Client: The target is the bacterial UPF0102 protein ENI55_00915: MRFGRRAELLAALSLMLKGYRILRRRFKTSTGEIDLIARRGRLLIAVEVKARQTLGQAAEAVTPGQRARIVRALEVFIAARPDCARMDIRFDVMAVRPRCWPVHLKDAWRPDA

The starting nanobody, numbered sequentially along its chain, is: QLQLVESGGGLVQPGGSLRLSCAASGFTIGDSTTAWVRQPHGKGLEYIATIALGTDITWYSDSVKGRFTISRDNAKNTLYLQMNSLKPEDTAMYYCAKTGIKSSGKYRIQYKGQGTQVTVSS

Consultant: All the structures and binding outcomes we discuss are computed predictions, not measurements.

Client: What does I101H do to the binder?

Consultant: It is predicted to impair binding severely. Ile101 nestles against target Leu74, Glu75, Ile78 and Ile89, and its backbone hydrogen-bonds to Glu75. With histidine, no reliable binding arrangement emerges, probably because a polar ring suits this largely hydrophobic patch poorly.

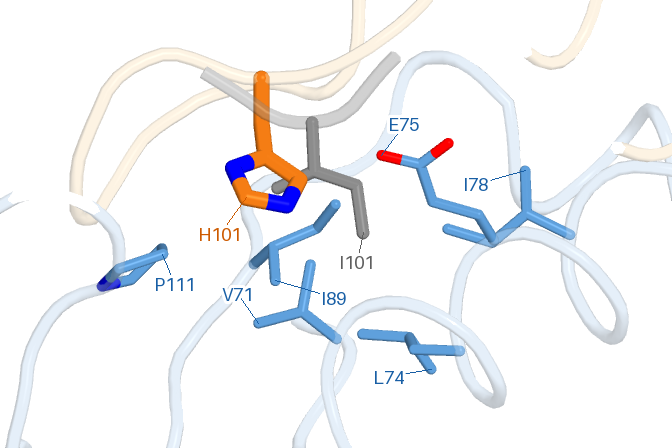
I101H beside target Leu74, Glu75, Ile78 and Ile89, with the old side chain gray, the new one orange and target residues blue. Throughout, dashed lines are the polar contacts of just the one model drawn; only those that persist from model to model count as bonds in the text.

Client: What about T33S+K106R+Y107F?

Consultant: This variant is far inferior by the score. In the reference, Thr33 grazes target Glu75 and Ala79, Lys106 forms a salt bridge with target Asp88, and Tyr107 rests on target Ile78 and Ala85. Each edit looks conservative, yet together they leave the binder's placement uncertain, and none can be singled out.

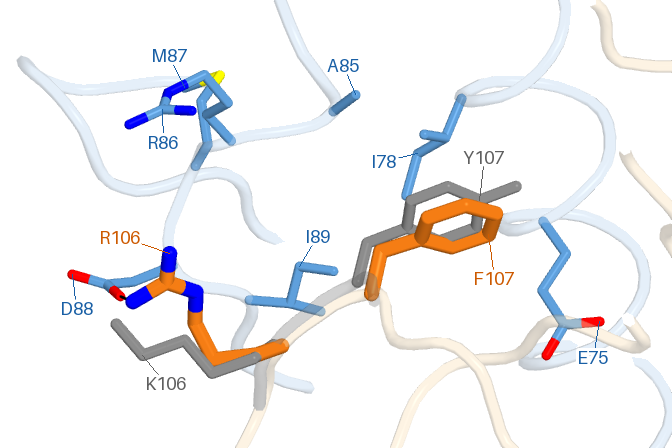
Y107F and K106R near target Ile78, Ala85 and Asp88.

Client: And G105N?

Consultant: It is predicted to be harmless, with no real gain, so the reference stays. Asn105 keeps glycine's backbone-to-backbone hydrogen bond with target Ile89, adds another bond to that backbone, and touches target Ile89 and Arg110. Binder Thr50 gains a hydrogen bond to target Ala79, while binder Ile101 loses contact with target Ile78. The gains and loss may offset each other.

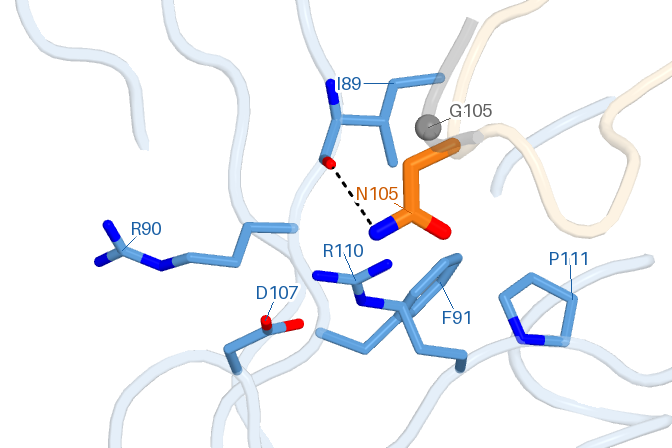
G105N with target Ile89, Phe91 and Arg110.

Client: How does L53F+G100F+I101P fare?

Consultant: The modelled interface deteriorates sharply, leaving no dependable complex. Leu53 normally lies against target Arg72, Glu75 and Val76, and Gly100 just brushes Glu75. Proline at 101 lacks the backbone NH for bonding to Glu75, and the phenylalanines may crowd the target helix, but these effects cannot be separated.

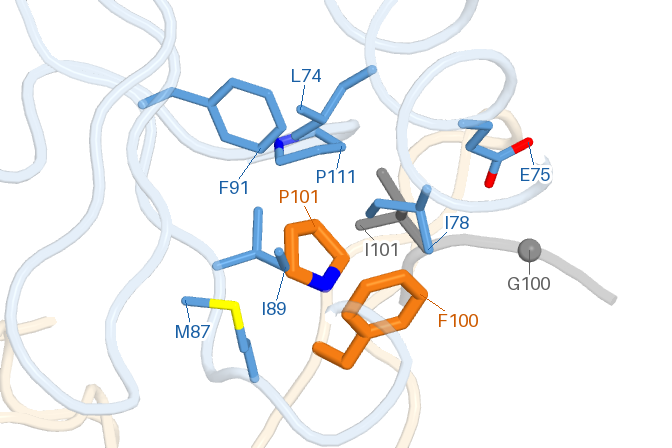
I101P and G100F near target Leu74, Glu75, Ile78 and Ile89.

Client: What happens with Y107A?

Consultant: That variant is expected to be a much weaker binder. Alanine removes the ring that covers target Ile78 and Ala85, and the nanobody can no longer be placed with confidence. As the sole edit, it suggests that Tyr107 is an anchor.

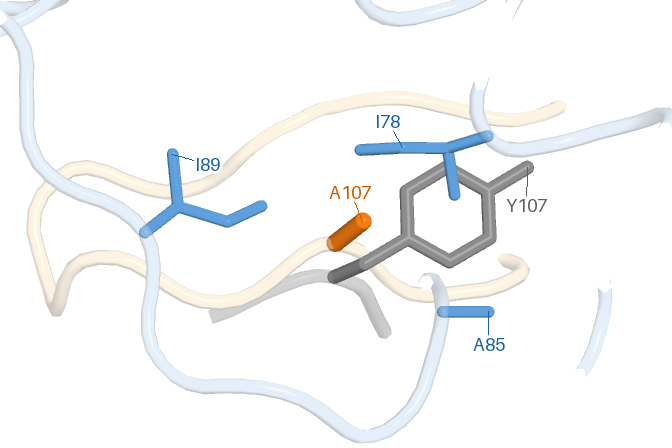
Y107A opposite target Ile78, Ala85 and Ile89.

Client: How about W59N+G100N+S103V?

Consultant: The combination is predicted to be very harmful, with no convincing bound structure. In the reference, Trp59 leans on target Ala80 and Pro82, whereas Gly100 only skims target Glu75, and Ser103 skims target Arg110, Pro111 and Ala113. Losing the large tryptophan surface is a plausible cause, though the other edits may contribute.

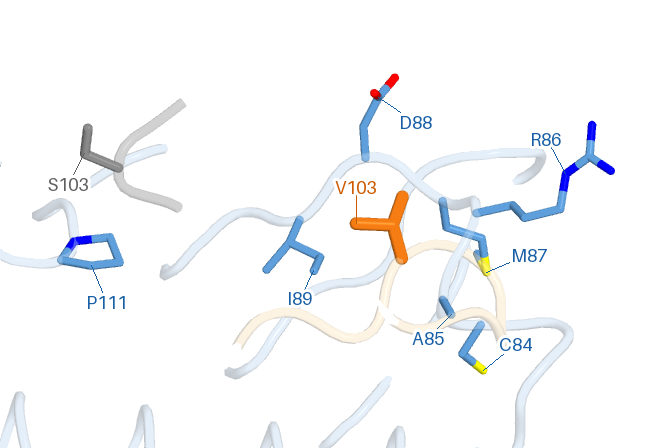
S103V, with the variant overlaid on the reference pose, near target Asp88, Ile89 and Pro111.

Client: What does K106R do on its own?

Consultant: Predicted binding is essentially unchanged, and the reference keeps lysine. Arginine preserves the positive charge and the salt bridge with target Asp88. That points to T33S, Y107F or an interplay of edits behind the earlier triple variant's decline.

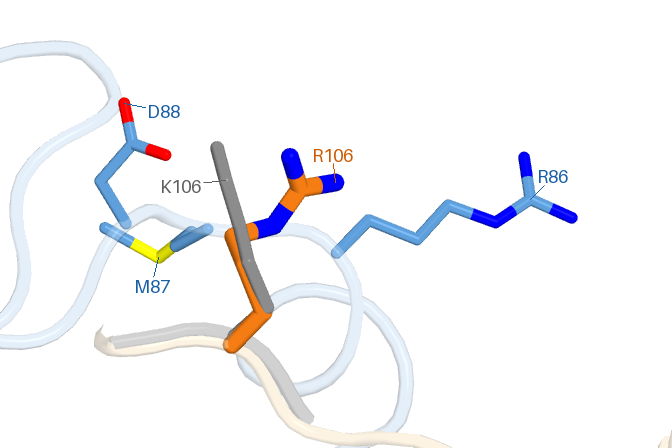
K106R alongside target Arg86, Met87 and Asp88.

Client: And T58A?

Consultant: It is inferior by the score. Neither threonine nor alanine makes a lasting contact with the target here, so the contacts do not explain the result.

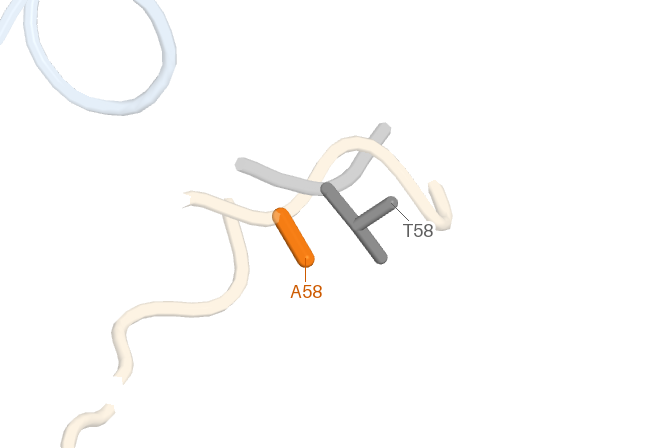
T58A, with no target residue near enough to be drawn.

Client: What comes of Y107R?

Consultant: It is predicted to impair binding greatly. Tyrosine's contacts with target Ile78 and Ala85 give way to an unresolved binding mode. Arginine is large but charged and flexible, so this result and alanine's suggest that the spot prefers a broad, uncharged ring.

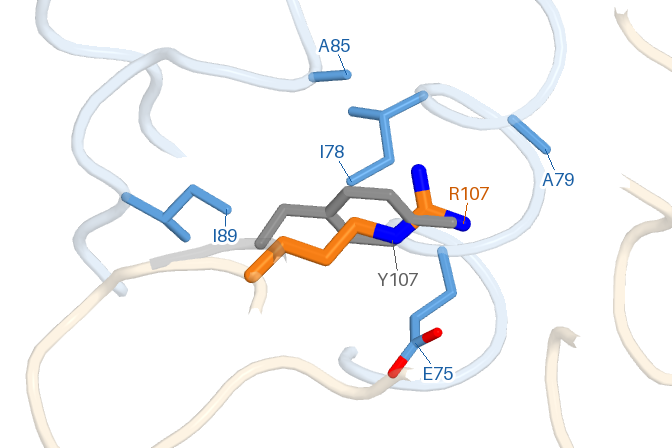
Y107R near target Glu75, Ile78 and Ala85.

Client: Where does G30N+L53A+I109P stand?

Consultant: It is expected to be a weaker binder than the reference. Ala53 gives up leucine's contacts with target Arg72, Glu75 and Val76 and only grazes target Thr31. Binder positions 30 and 109 have no persistent target contact before or after. The lost packing is a likely cause, although proline could also distort the binder's loop.

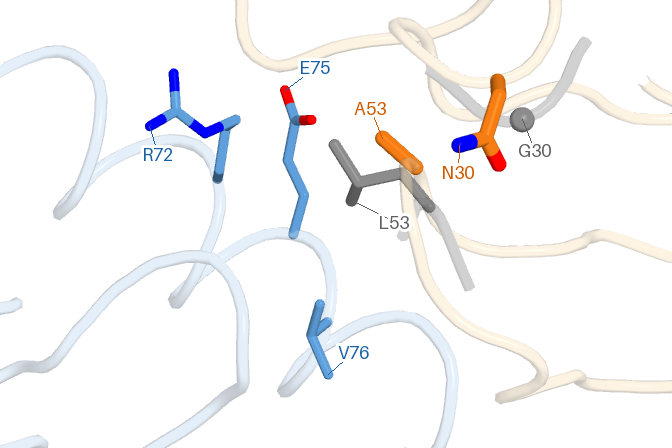
L53A and G30N, shown with target Arg72, Glu75 and Val76.

Client: What is the effect of G100E?

Consultant: It is predicted to be harmless but no better, and is not carried forward. Like glycine, Glu100 scarcely meets target Glu75, which may be why the like charges are tolerated. Binder Ile101 again loses its contact with target Ile78, at no apparent cost.

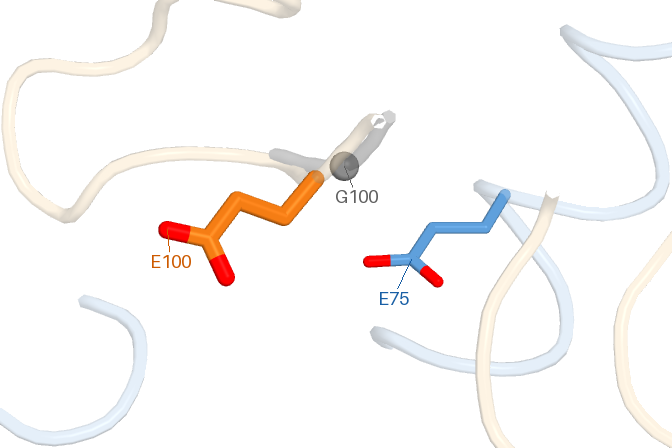
G100E next to target Glu75.

Client: How does G30N+S32A+K102T compare?

Consultant: It is superior by the score and becomes the reference. Binder positions 30 and 32 still make no regular target contact, and Thr102, like lysine before it, only brushes target Pro111. Elsewhere, binder Thr55 now settles against target Val76. A subtle adjustment of the loops may be responsible, but no single edit can take the credit.

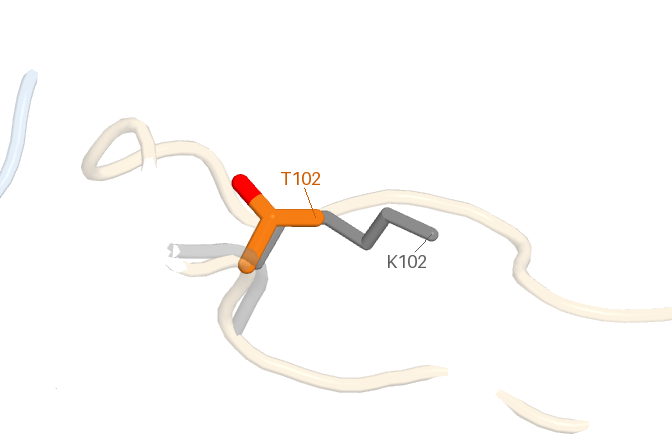
K102T, with no target residue within drawing range.

Client: What does W59M do to this reference?

Consultant: The modelled interface deteriorates. Tryptophan spans target Ala80 and Pro82, while methionine retains only Pro82. Being hydrophobic seems insufficient here, as a slender chain covers less of the helix end than a broad ring does.

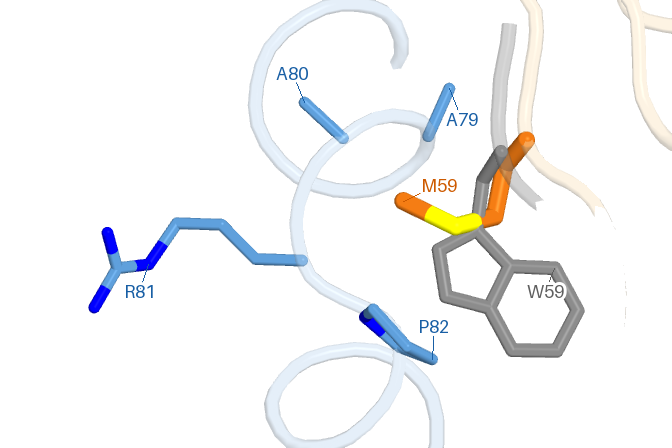
W59M facing target Ala79, Ala80, Arg81 and Pro82.

Client: And A52W?

Consultant: That edit is predicted to be highly harmful. Ala52 sits against target Val76, and with tryptophan there is no trustworthy fit to the target. The space beside the helix is probably too tight for so much bulk.

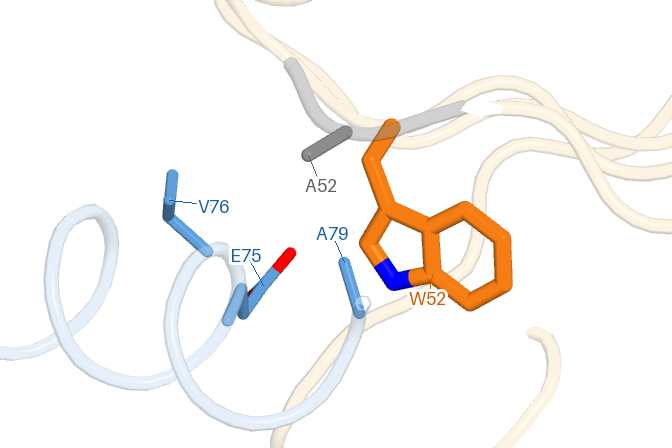
A52W by target Glu75, Val76 and Ala79.

Client: What about T58E+W59E+G105R?

Consultant: This variant is inferior by the score. Glu58 loses threonine's light touch on target Ala80, and Glu59 merely skims target Ala79, Ala80 and Pro82. Arg105 keeps the backbone bond to target Ile89, lies against target Ile89 and Arg110, and gains a salt bridge with target Asp107, but brings its positive charge close to Arg110. That repulsion and the lost tryptophan packing may outweigh the new bridge.

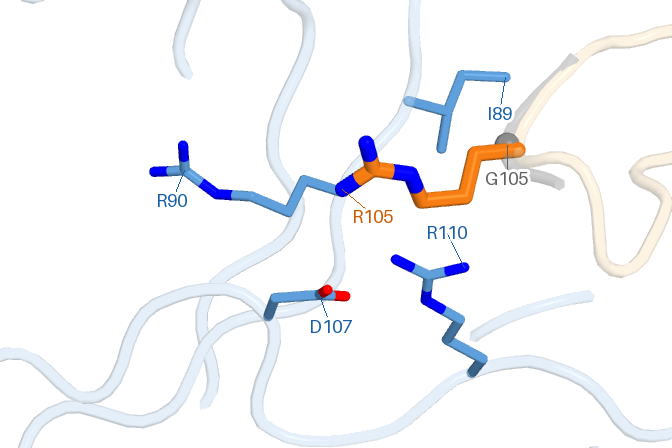
G105R among target Ile89, Arg90, Asp107 and Arg110.

Client: How does W59M+I101M+Y107L turn out?

Consultant: It is expected to be a far weaker binder, with no well-defined position on the target. Besides the Trp59 and Tyr107 rings, it replaces Ile101, which in this reference meets target Leu74, Glu75, Ile78, Ile89 and Phe91. W59M alone costs less, so one or both of the other edits probably add to the damage. All the replacements are hydrophobic, which suggests that shape matters too.

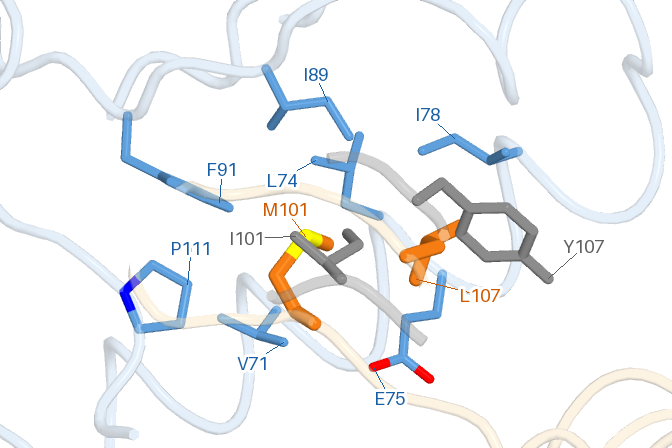
I101M and Y107L with target Leu74, Ile78, Ile89 and Phe91.

Client: What happens with G105P?

Consultant: It is predicted to improve binding and joins the reference. Proline gives up glycine's backbone hydrogen bond with target Ile89, but its ring presses against target Ile89, Phe91 and Pro111. Binder Thr50 gains a hydrogen bond to the backbone of target Ala79, and the backbone of binder Ser104 gains one to target Arg110, while binder Ile101 loses target Ile78. Nonpolar packing and a stiffer loop plausibly more than repay the lost bond.

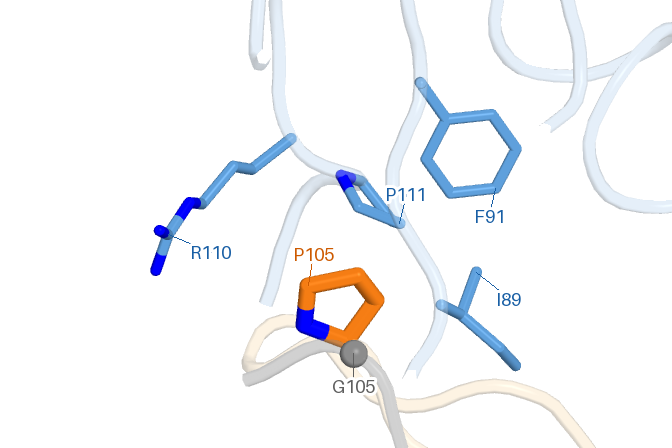
G105P beside target Ile89, Phe91, Arg110 and Pro111.

Client: And T33N?

Consultant: The edit is predicted to be helpful and is kept. Threonine only grazes target Glu75 and Ala79, whereas Asn33 rests against Glu75 and hydrogen-bonds to its backbone. Binder Leu53 also picks up target Thr31. The amide seems to have the reach for a bond that threonine's hydroxyl misses.

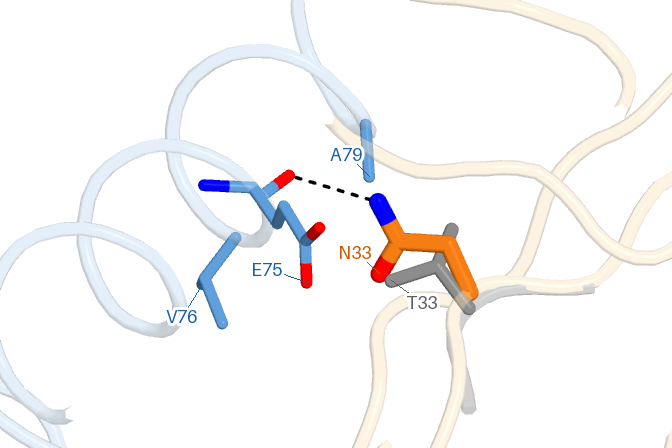
T33N near target Glu75, Val76 and Ala79.

Client: Which design is best overall?

Consultant: The one carrying G30N+S32A+T33N+K102T+G105P is far superior to the start by the score, and its interface is predicted with confidence. Its sequence is: QLQLVESGGGLVQPGGSLRLSCAASGFTINDANTAWVRQPHGKGLEYIATIALGTDITWYSDSVKGRFTISRDNAKNTLYLQMNSLKPEDTAMYYCAKTGITSSPKYRIQYKGQGTQVTVSS

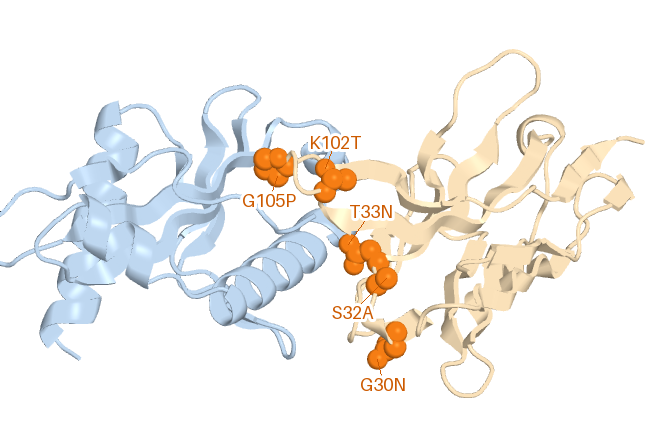
The whole final complex, with the target pale blue, the binder pale orange and the side chains that differ from the start as orange spheres.

Client: So what does this target want from a binder?

Consultant: The predictions favor closely fitted nonpolar side chains over the target helix from Val71 to Ala80 and the strand bearing Ile89 and Phe91. On the binder, that means branched Ile101, aromatic Tyr107 and Trp59, leucine's reach at 53, a small residue at 52 and proline at 105. Around these, they favor binder Asn33 and Thr50 bonding to the helix backbone, a free backbone NH at 101 for target Glu75, and either lysine or arginine at 106 facing target Asp88.

They disfavor bulk at binder position 52, histidine at 101, and trading the rings at 59 and 107 for smaller or charged side chains. Thr58 is also worth keeping, although its contacts do not show why. Extra hydrogen bonds or a new salt bridge do not by themselves ensure stronger predicted binding.